The target is an anti-anti-sigma factor from the bacterium Amycolatopsis. Its binding site is a helical surface where nonpolar side chains lie among polar and acidic ones.

Target sequence: MQLTIRHVGVTVAVVTVTGALTPVTAPSLLTEGVALIDTGRRNLVLDLTEVPSCDSTGTGVFQDLHHLAGNVSGKVVLTAIRGPVQRQLERAGLIGLVPTTITPGDALRAVGAEPDTTDGRAHPAAG

Starting minibinder, 63 residues: MTPEEIERIARELAEKYGLSKEQLEQVRKFMREFVKRYPGLEDEVRESIMALEIAYIKKKPPN

Every structure and binding outcome described here comes from prediction, and none has been measured.

At the start, the binder's second helix sets Phe30 against target His67 and Phe34 against target Leu30, Asp64 and Leu68, while its Arg37 forms a salt bridge with target Asp64. In the following loop, Tyr38 hydrogen bonds to that same aspartate. The third helix contributes Ser48, Ile49, Leu52, Glu53 and Tyr56. Each trial is compared with the parent sequence, meaning the best design so far.

Would dropping S48K from the panel mean missing a better binder?

Result: Yes, it is predicted to bind better, and S48K is carried forward. In the binder's third helix, Ser48 hydrogen bonds to target Asp38, whereas the longer lysine lies against both Val34 and Asp38 of the target. A positive charge near the acid plausibly helps, even though binder Phe34 and Leu52 give up some contacts.

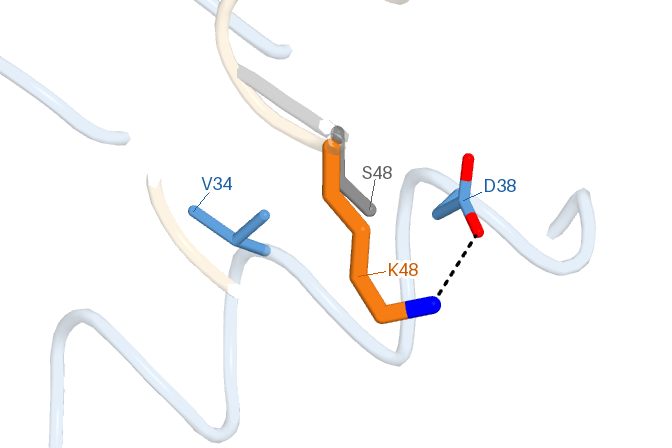
S48K beside target Val34 and Asp38, with the old side chain in gray, the new one in orange and target residues in blue. Each close-up shows one of several predicted models, with close polar atoms joined by dashes; the discussion ignores those that don't recur across predictions.

Does L52H favour binding or disfavour it?

Result: It disfavours predicted binding, so the parent sequence stands. Binder Leu52, in the third helix, rests on target Ile37. Histidine instead hydrogen bonds to target Asp38, and binder Lys48 loses its contacts. The new bond apparently cannot repay the loss of nonpolar contact and the disturbance to the lysine.

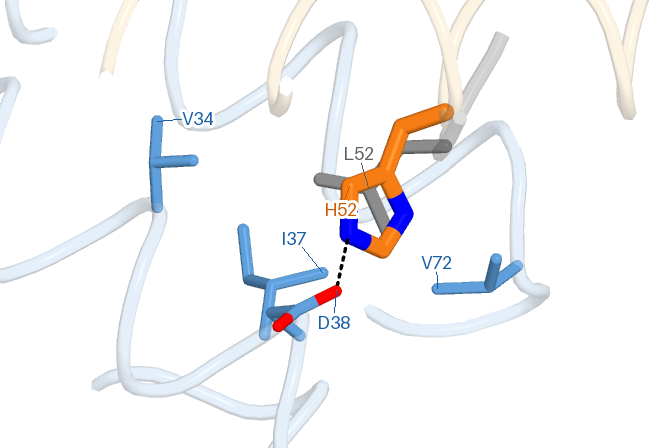
L52H with target Val34, Ile37, Asp38 and Val72.

Is the F34Y/R46Y variant a stronger binder?

Result: Yes, it is computed to be stronger, and both substitutions join the parent sequence. Binder Phe34 sits against target Leu30 and Asp64, while tyrosine only grazes target Asp64, His67 and Leu68. Position 46, in the third helix, makes no lasting contact either way. Elsewhere, binder Glu53 settles against target His67 and Leu68, and binder Leu41 leaves target Leu30. This trial alone cannot divide the credit.

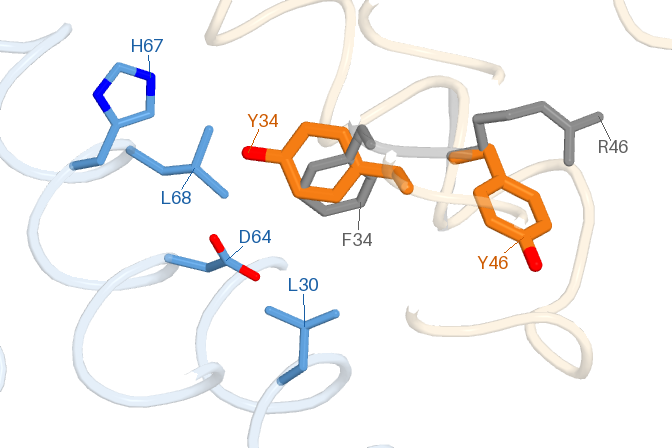
F34Y/R46Y with target Leu30, Asp64, His67 and Leu68.

How does the I9E/P61Y variant bind compared with the parent sequence?

Result: It is predicted to bind more weakly and is set aside. Neither position 9, in the binder's first helix, nor position 61, in its terminal loop, engages the target before or after. Binder Glu53 loses touch with target Leu68, but the contacts do not reveal which substitution is responsible.

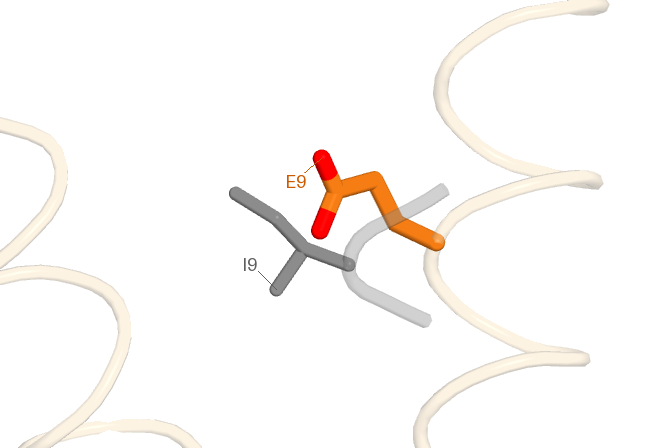
I9E, with no target residue near enough to draw.

Say we put E53A into the binder: gain, loss, or no real change in binding?

Result: A large predicted loss, so glutamate stays. From the third helix, Glu53 hydrogen bonds to target His67 and Asn71 and lies against His67 and Leu68. Alanine has no polar side-chain group and merely brushes Asn71. Binder Phe30 and Tyr34 pick up contact with target Leu68, apparently too little to compensate.

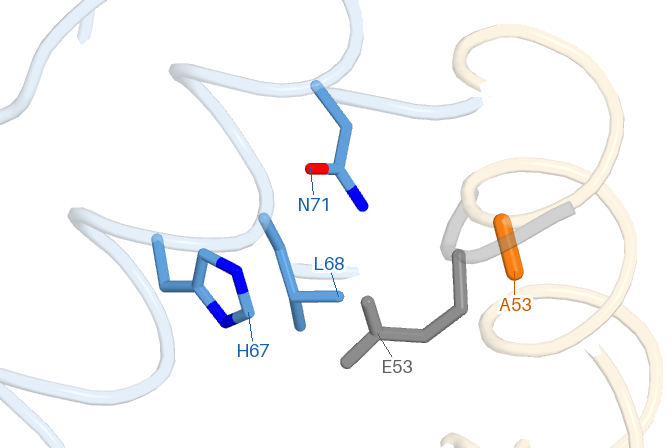
E53A with target His67, Leu68 and Asn71.

Would leaving out R37T mean missing a better binder?

Result: No, it is expected to bind about the same, and the parent sequence is unchanged. Threonine gives up the salt bridge from binder Arg37 to target Asp64 and forms no steady replacement. A salt bridge can be worth little when water solvates the separated charges well, which may be the case here.

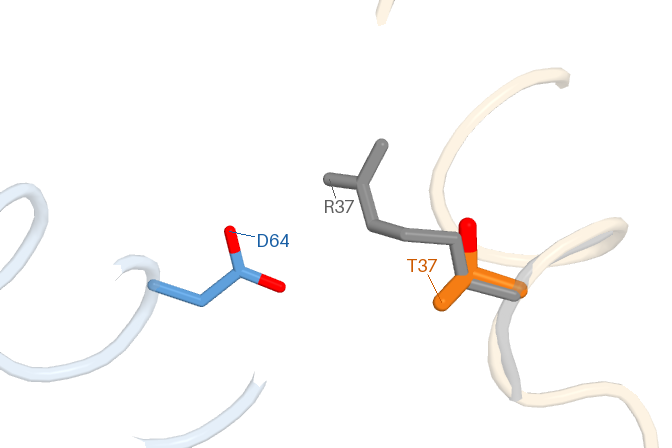
R37T with target Asp64.

Does E53D work for binding or against it?

Result: Strongly against it in the prediction, so it is not kept. Aspartate retains the charge and still hydrogen bonds to target His67 and Asn71, but no longer nestles against His67 and Leu68. Since it is just one methylene shorter than glutamate, reach and close fit seem to matter beyond the hydrogen bonds themselves.

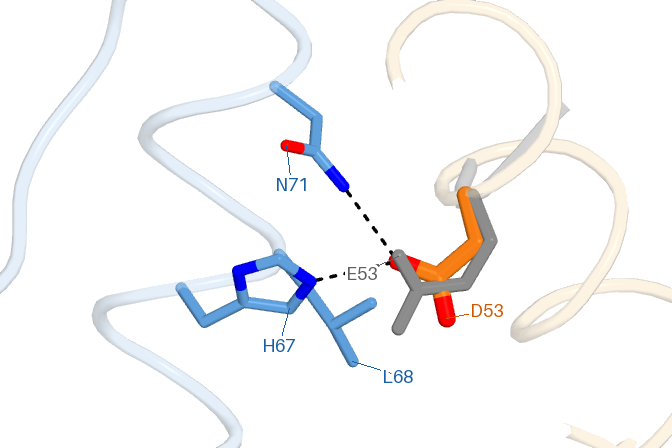
E53D with target His67, Leu68 and Asn71.

Is the P61F variant a stronger binder?

Result: Yes, it is modelled as stronger, and P61F is carried forward. Neither proline nor phenylalanine at this loop position holds a contact with the target. Binder Tyr56 gains contact with target His67, while binder Lys48 loses target Val34. The effect may be indirect, and the contacts do not settle its cause.

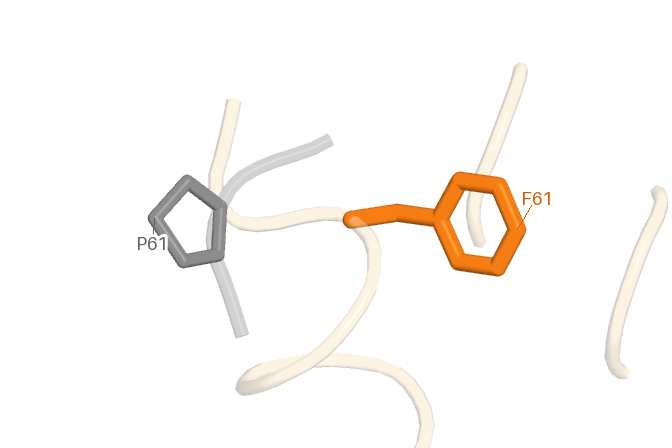
P61F, with no target residue near enough to draw.

How does the F30H variant compare with the parent sequence?

Result: Its predicted binding is much the same, and phenylalanine stays. In this parent sequence, Phe30 of the second helix only skims target His67, and histidine makes no persistent contact. There seems to be little here to lose.

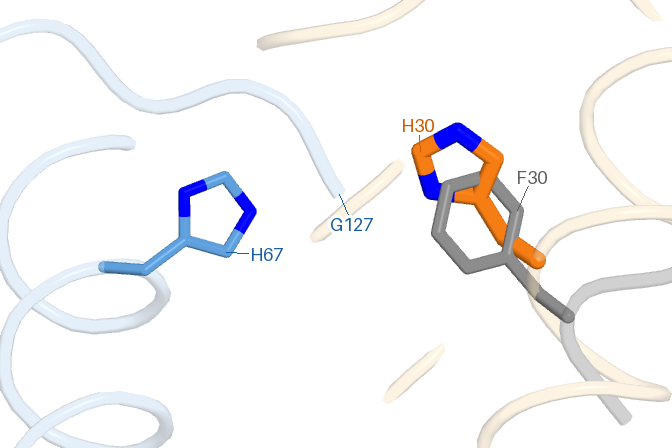
F30H with target His67 and Gly127.

Say we make E53A again, now alongside Phe61: gain, loss, or no real change?

Result: Again a large computed loss, and it is discarded. The hydrogen bonds to target His67 and Asn71 vanish, leaving alanine in faint contact with Leu68 and Asn71. Binder Tyr56 also loses target His67, suggesting that the glutamate helps seat its neighbour.

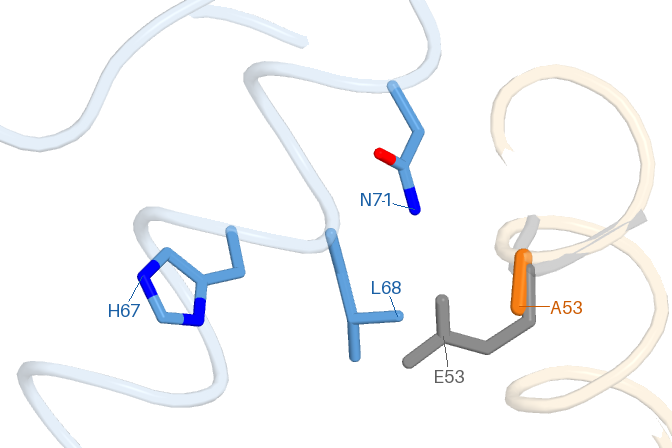
E53A with target His67, Leu68 and Asn71.

Would dropping Y38L/E53L from the panel cost us a better binder?

Result: No, drop it, as predicted binding falls sharply. In the parent sequence, binder Tyr38 lies on target Leu30 and Val61 and hydrogen bonds to Asp64, while binder Glu53 bonds to target His67 and Asn71. Leucine side chains can make none of these hydrogen bonds. The variant cannot be placed reliably on the target, so its contacts are unknown and the blame cannot be divided.

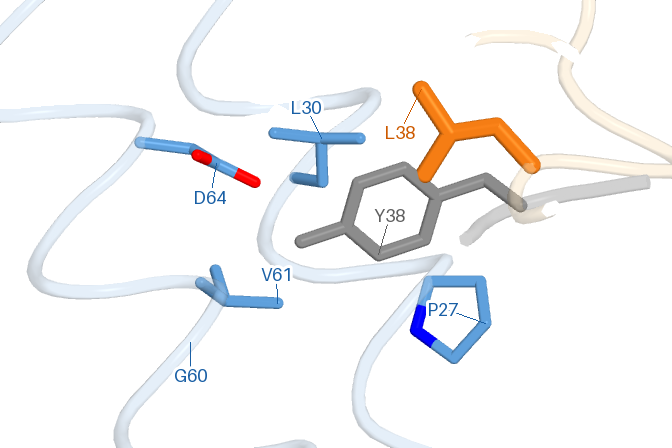
Y38L, laid onto the earlier design's pose, with target Pro27, Leu30, Gly60, Val61 and Asp64.

Does Y34F favour binding or disfavour it?

Result: It disfavours modelled binding, so Tyr34 remains. Phenylalanine keeps the contact with target Asp64 and adds target Leu30, and binder Tyr38 also leans onto Asp64, but binder Glu53 loses target Leu68. This reversal isolates the hydroxyl at position 34 as useful, perhaps because it suits the polar surroundings of the aspartate.

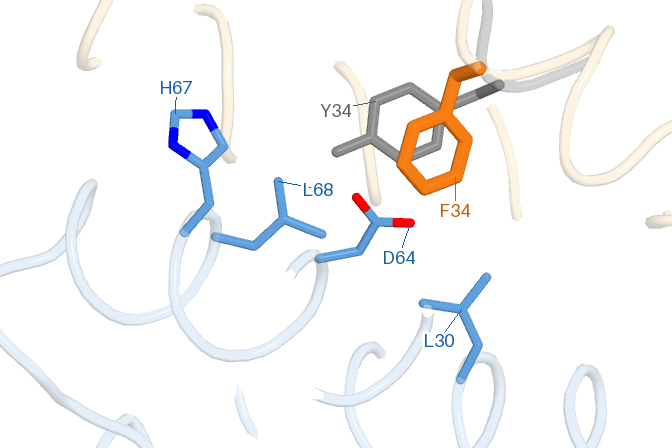
Y34F with target Leu30, Asp64, His67 and Leu68.

Is the Y34S variant a stronger binder?

Result: No, it is predicted to be weaker and is not kept. Serine offers a hydroxyl but loses tyrosine's contact with target Asp64. Once more, binder Tyr38 leans onto that aspartate and binder Glu53 loses target Leu68. Taken with Y34F, this suggests that the position benefits from ring and hydroxyl together.

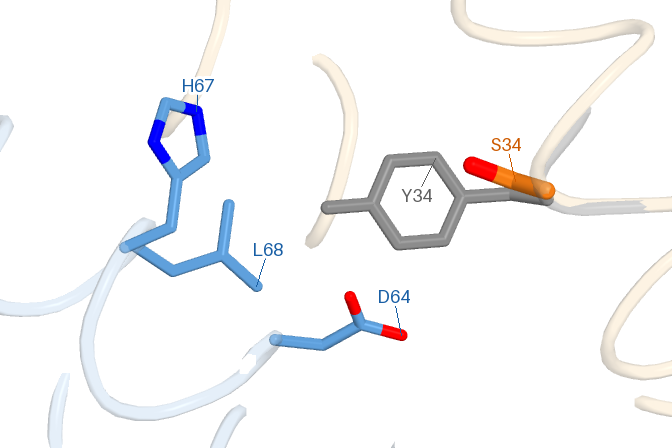
Y34S with target Asp64, His67 and Leu68.

How does L52V/Y56I bind relative to the parent sequence?

Result: More weakly, by prediction, so neither third-helix substitution is retained. Valine keeps Leu52's contacts with target Ile37 and Leu68, but loses target Val72 and a backbone hydrogen bond with Asn71. Isoleucine keeps Tyr56's contact with target Asn71 but not His67. Both new residues are smaller and beta-branched, a shape less suited to helices, so either could contribute.

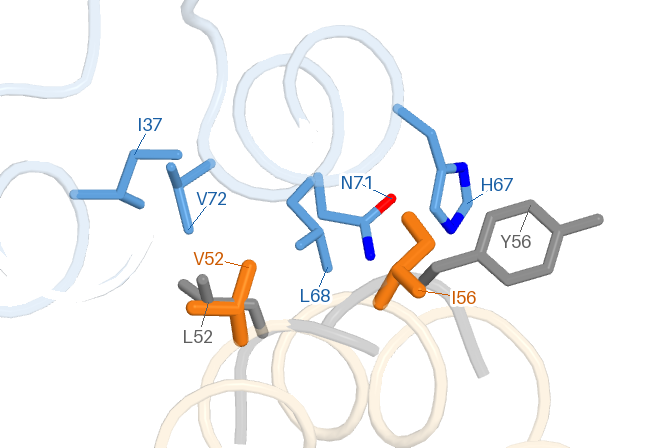
L52V/Y56I with target Ile37, His67, Leu68, Asn71 and Val72.

Say we introduce Y56F: gain, loss, or no real change?

Result: No real change is predicted, and tyrosine stays. Phenylalanine still meets target Asn71 but lets go of His67, while binder Tyr38 gains contact with target Asp64. Neither the hydroxyl at position 56 nor its histidine contact appears essential.

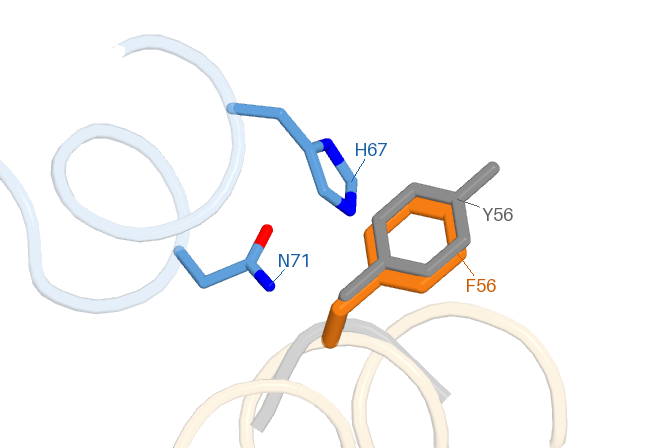
Y56F with target His67 and Asn71.

Would passing over E53Y mean missing a better binder?

Result: No, computed binding declines steeply, and the parent sequence stands. Tyrosine only grazes target Asn71, forfeiting glutamate's hydrogen bonds and its contact with target Leu68. Binder Tyr56 also loses target His67. The bulky ring probably cannot put its hydroxyl where the carboxylate sits.

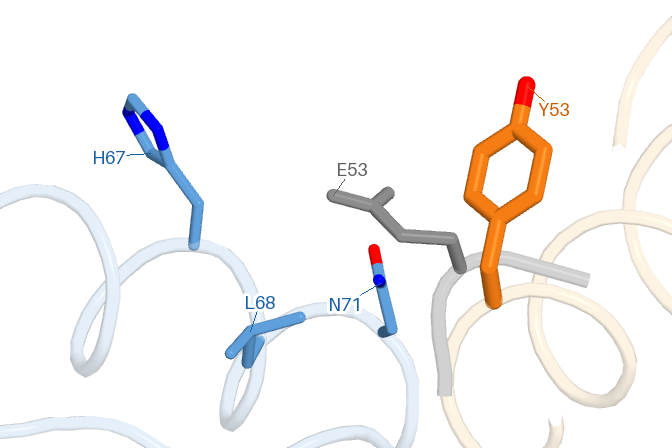
E53Y with target His67, Leu68 and Asn71.

Does Y38K help binding or hinder it?

Result: It greatly hinders predicted binding and is discarded. Lysine in this loop forms a salt bridge with target Asp64 but abandons tyrosine's contacts with target Leu30 and Val61. Binder Arg37 loses its own bridge, and binder Leu52 leaves target Ile37 and Leu68. Despite new contacts from binder Phe30, Val35 and Leu41, charge seems a poor replacement for a ring that covers nonpolar surface.

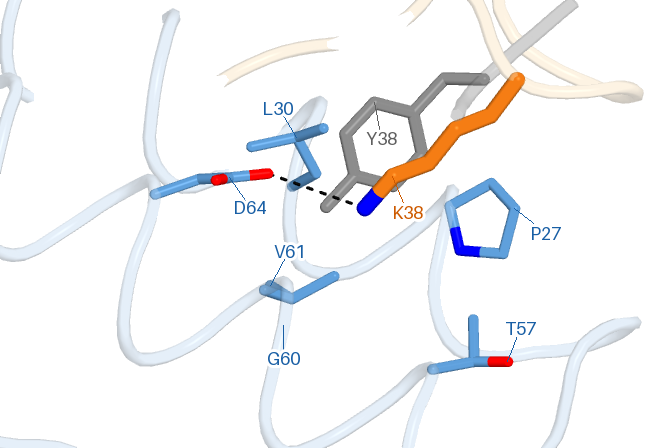
Y38K with target Pro27, Leu30, Thr57, Gly60, Val61 and Asp64.

Is the F30R/Y56M variant a stronger binder?

Result: No, it is expected to bind about as well, and it is not carried forward. Arginine at binder position 30 skims target His67 just as phenylalanine does, and methionine at 56 keeps target Asn71 but loses His67. Binder Tyr38 adds a hydrogen bond to the backbone of target Val61, and binder Lys48 regains target Val34, without evident benefit. Both substituted positions again look tolerant.

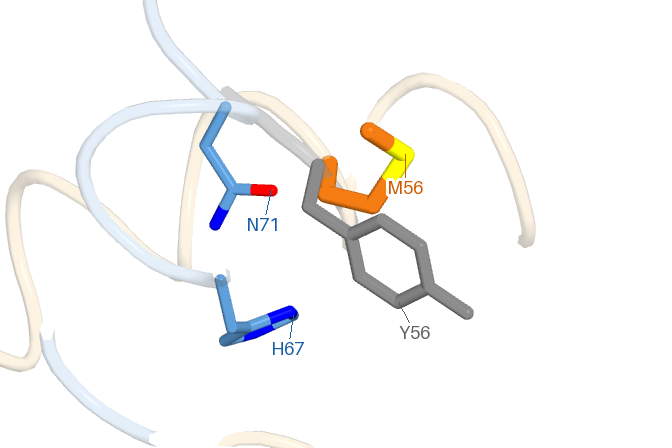
Y56M with target His67 and Asn71.

The best design overall carries S48K/F34Y/R46Y/P61F. It is predicted to bind far better than the start, and its interface is modelled with confidence.

Final sequence: MTPEEIERIARELAEKYGLSKEQLEQVRKFMREYVKRYPGLEDEVYEKIMALEIAYIKKKFPN

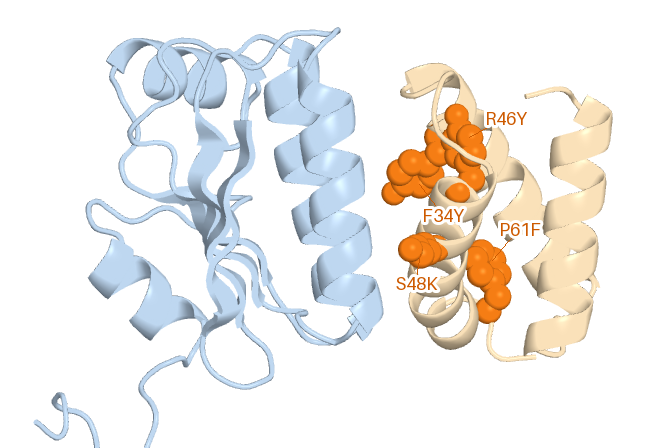
The final complex, with the target in pale blue, the binder in pale orange and side chains that differ from the start as orange spheres.

For this target, the predictions favour a binder built around Glu53 and Tyr38. Position 53 wants glutamate, long enough to hydrogen bond to target His67 and Asn71 while resting on Leu68. Position 38 wants tyrosine, which covers target Leu30 and Val61 and bonds to Asp64. In support, the predictions prefer tyrosine at 34, lysine at 48 beside target Asp38, and leucine at 52 against target Ile37, Leu68 and Val72. Phenylalanine at 61 helps for unclear reasons. Binder Tyr46 is never tested alone, and the contacts of binder Val45, Ile49 and Ala55 are not probed by substitution.

Binder positions 30, 37 and 56 appear to allow some variety. The changes to avoid, on these predictions, are shortening or enlarging Glu53, trading the ring of Tyr38 for a charge, stripping either ring or hydroxyl from Tyr34, and putting a polar residue such as histidine in place of Leu52.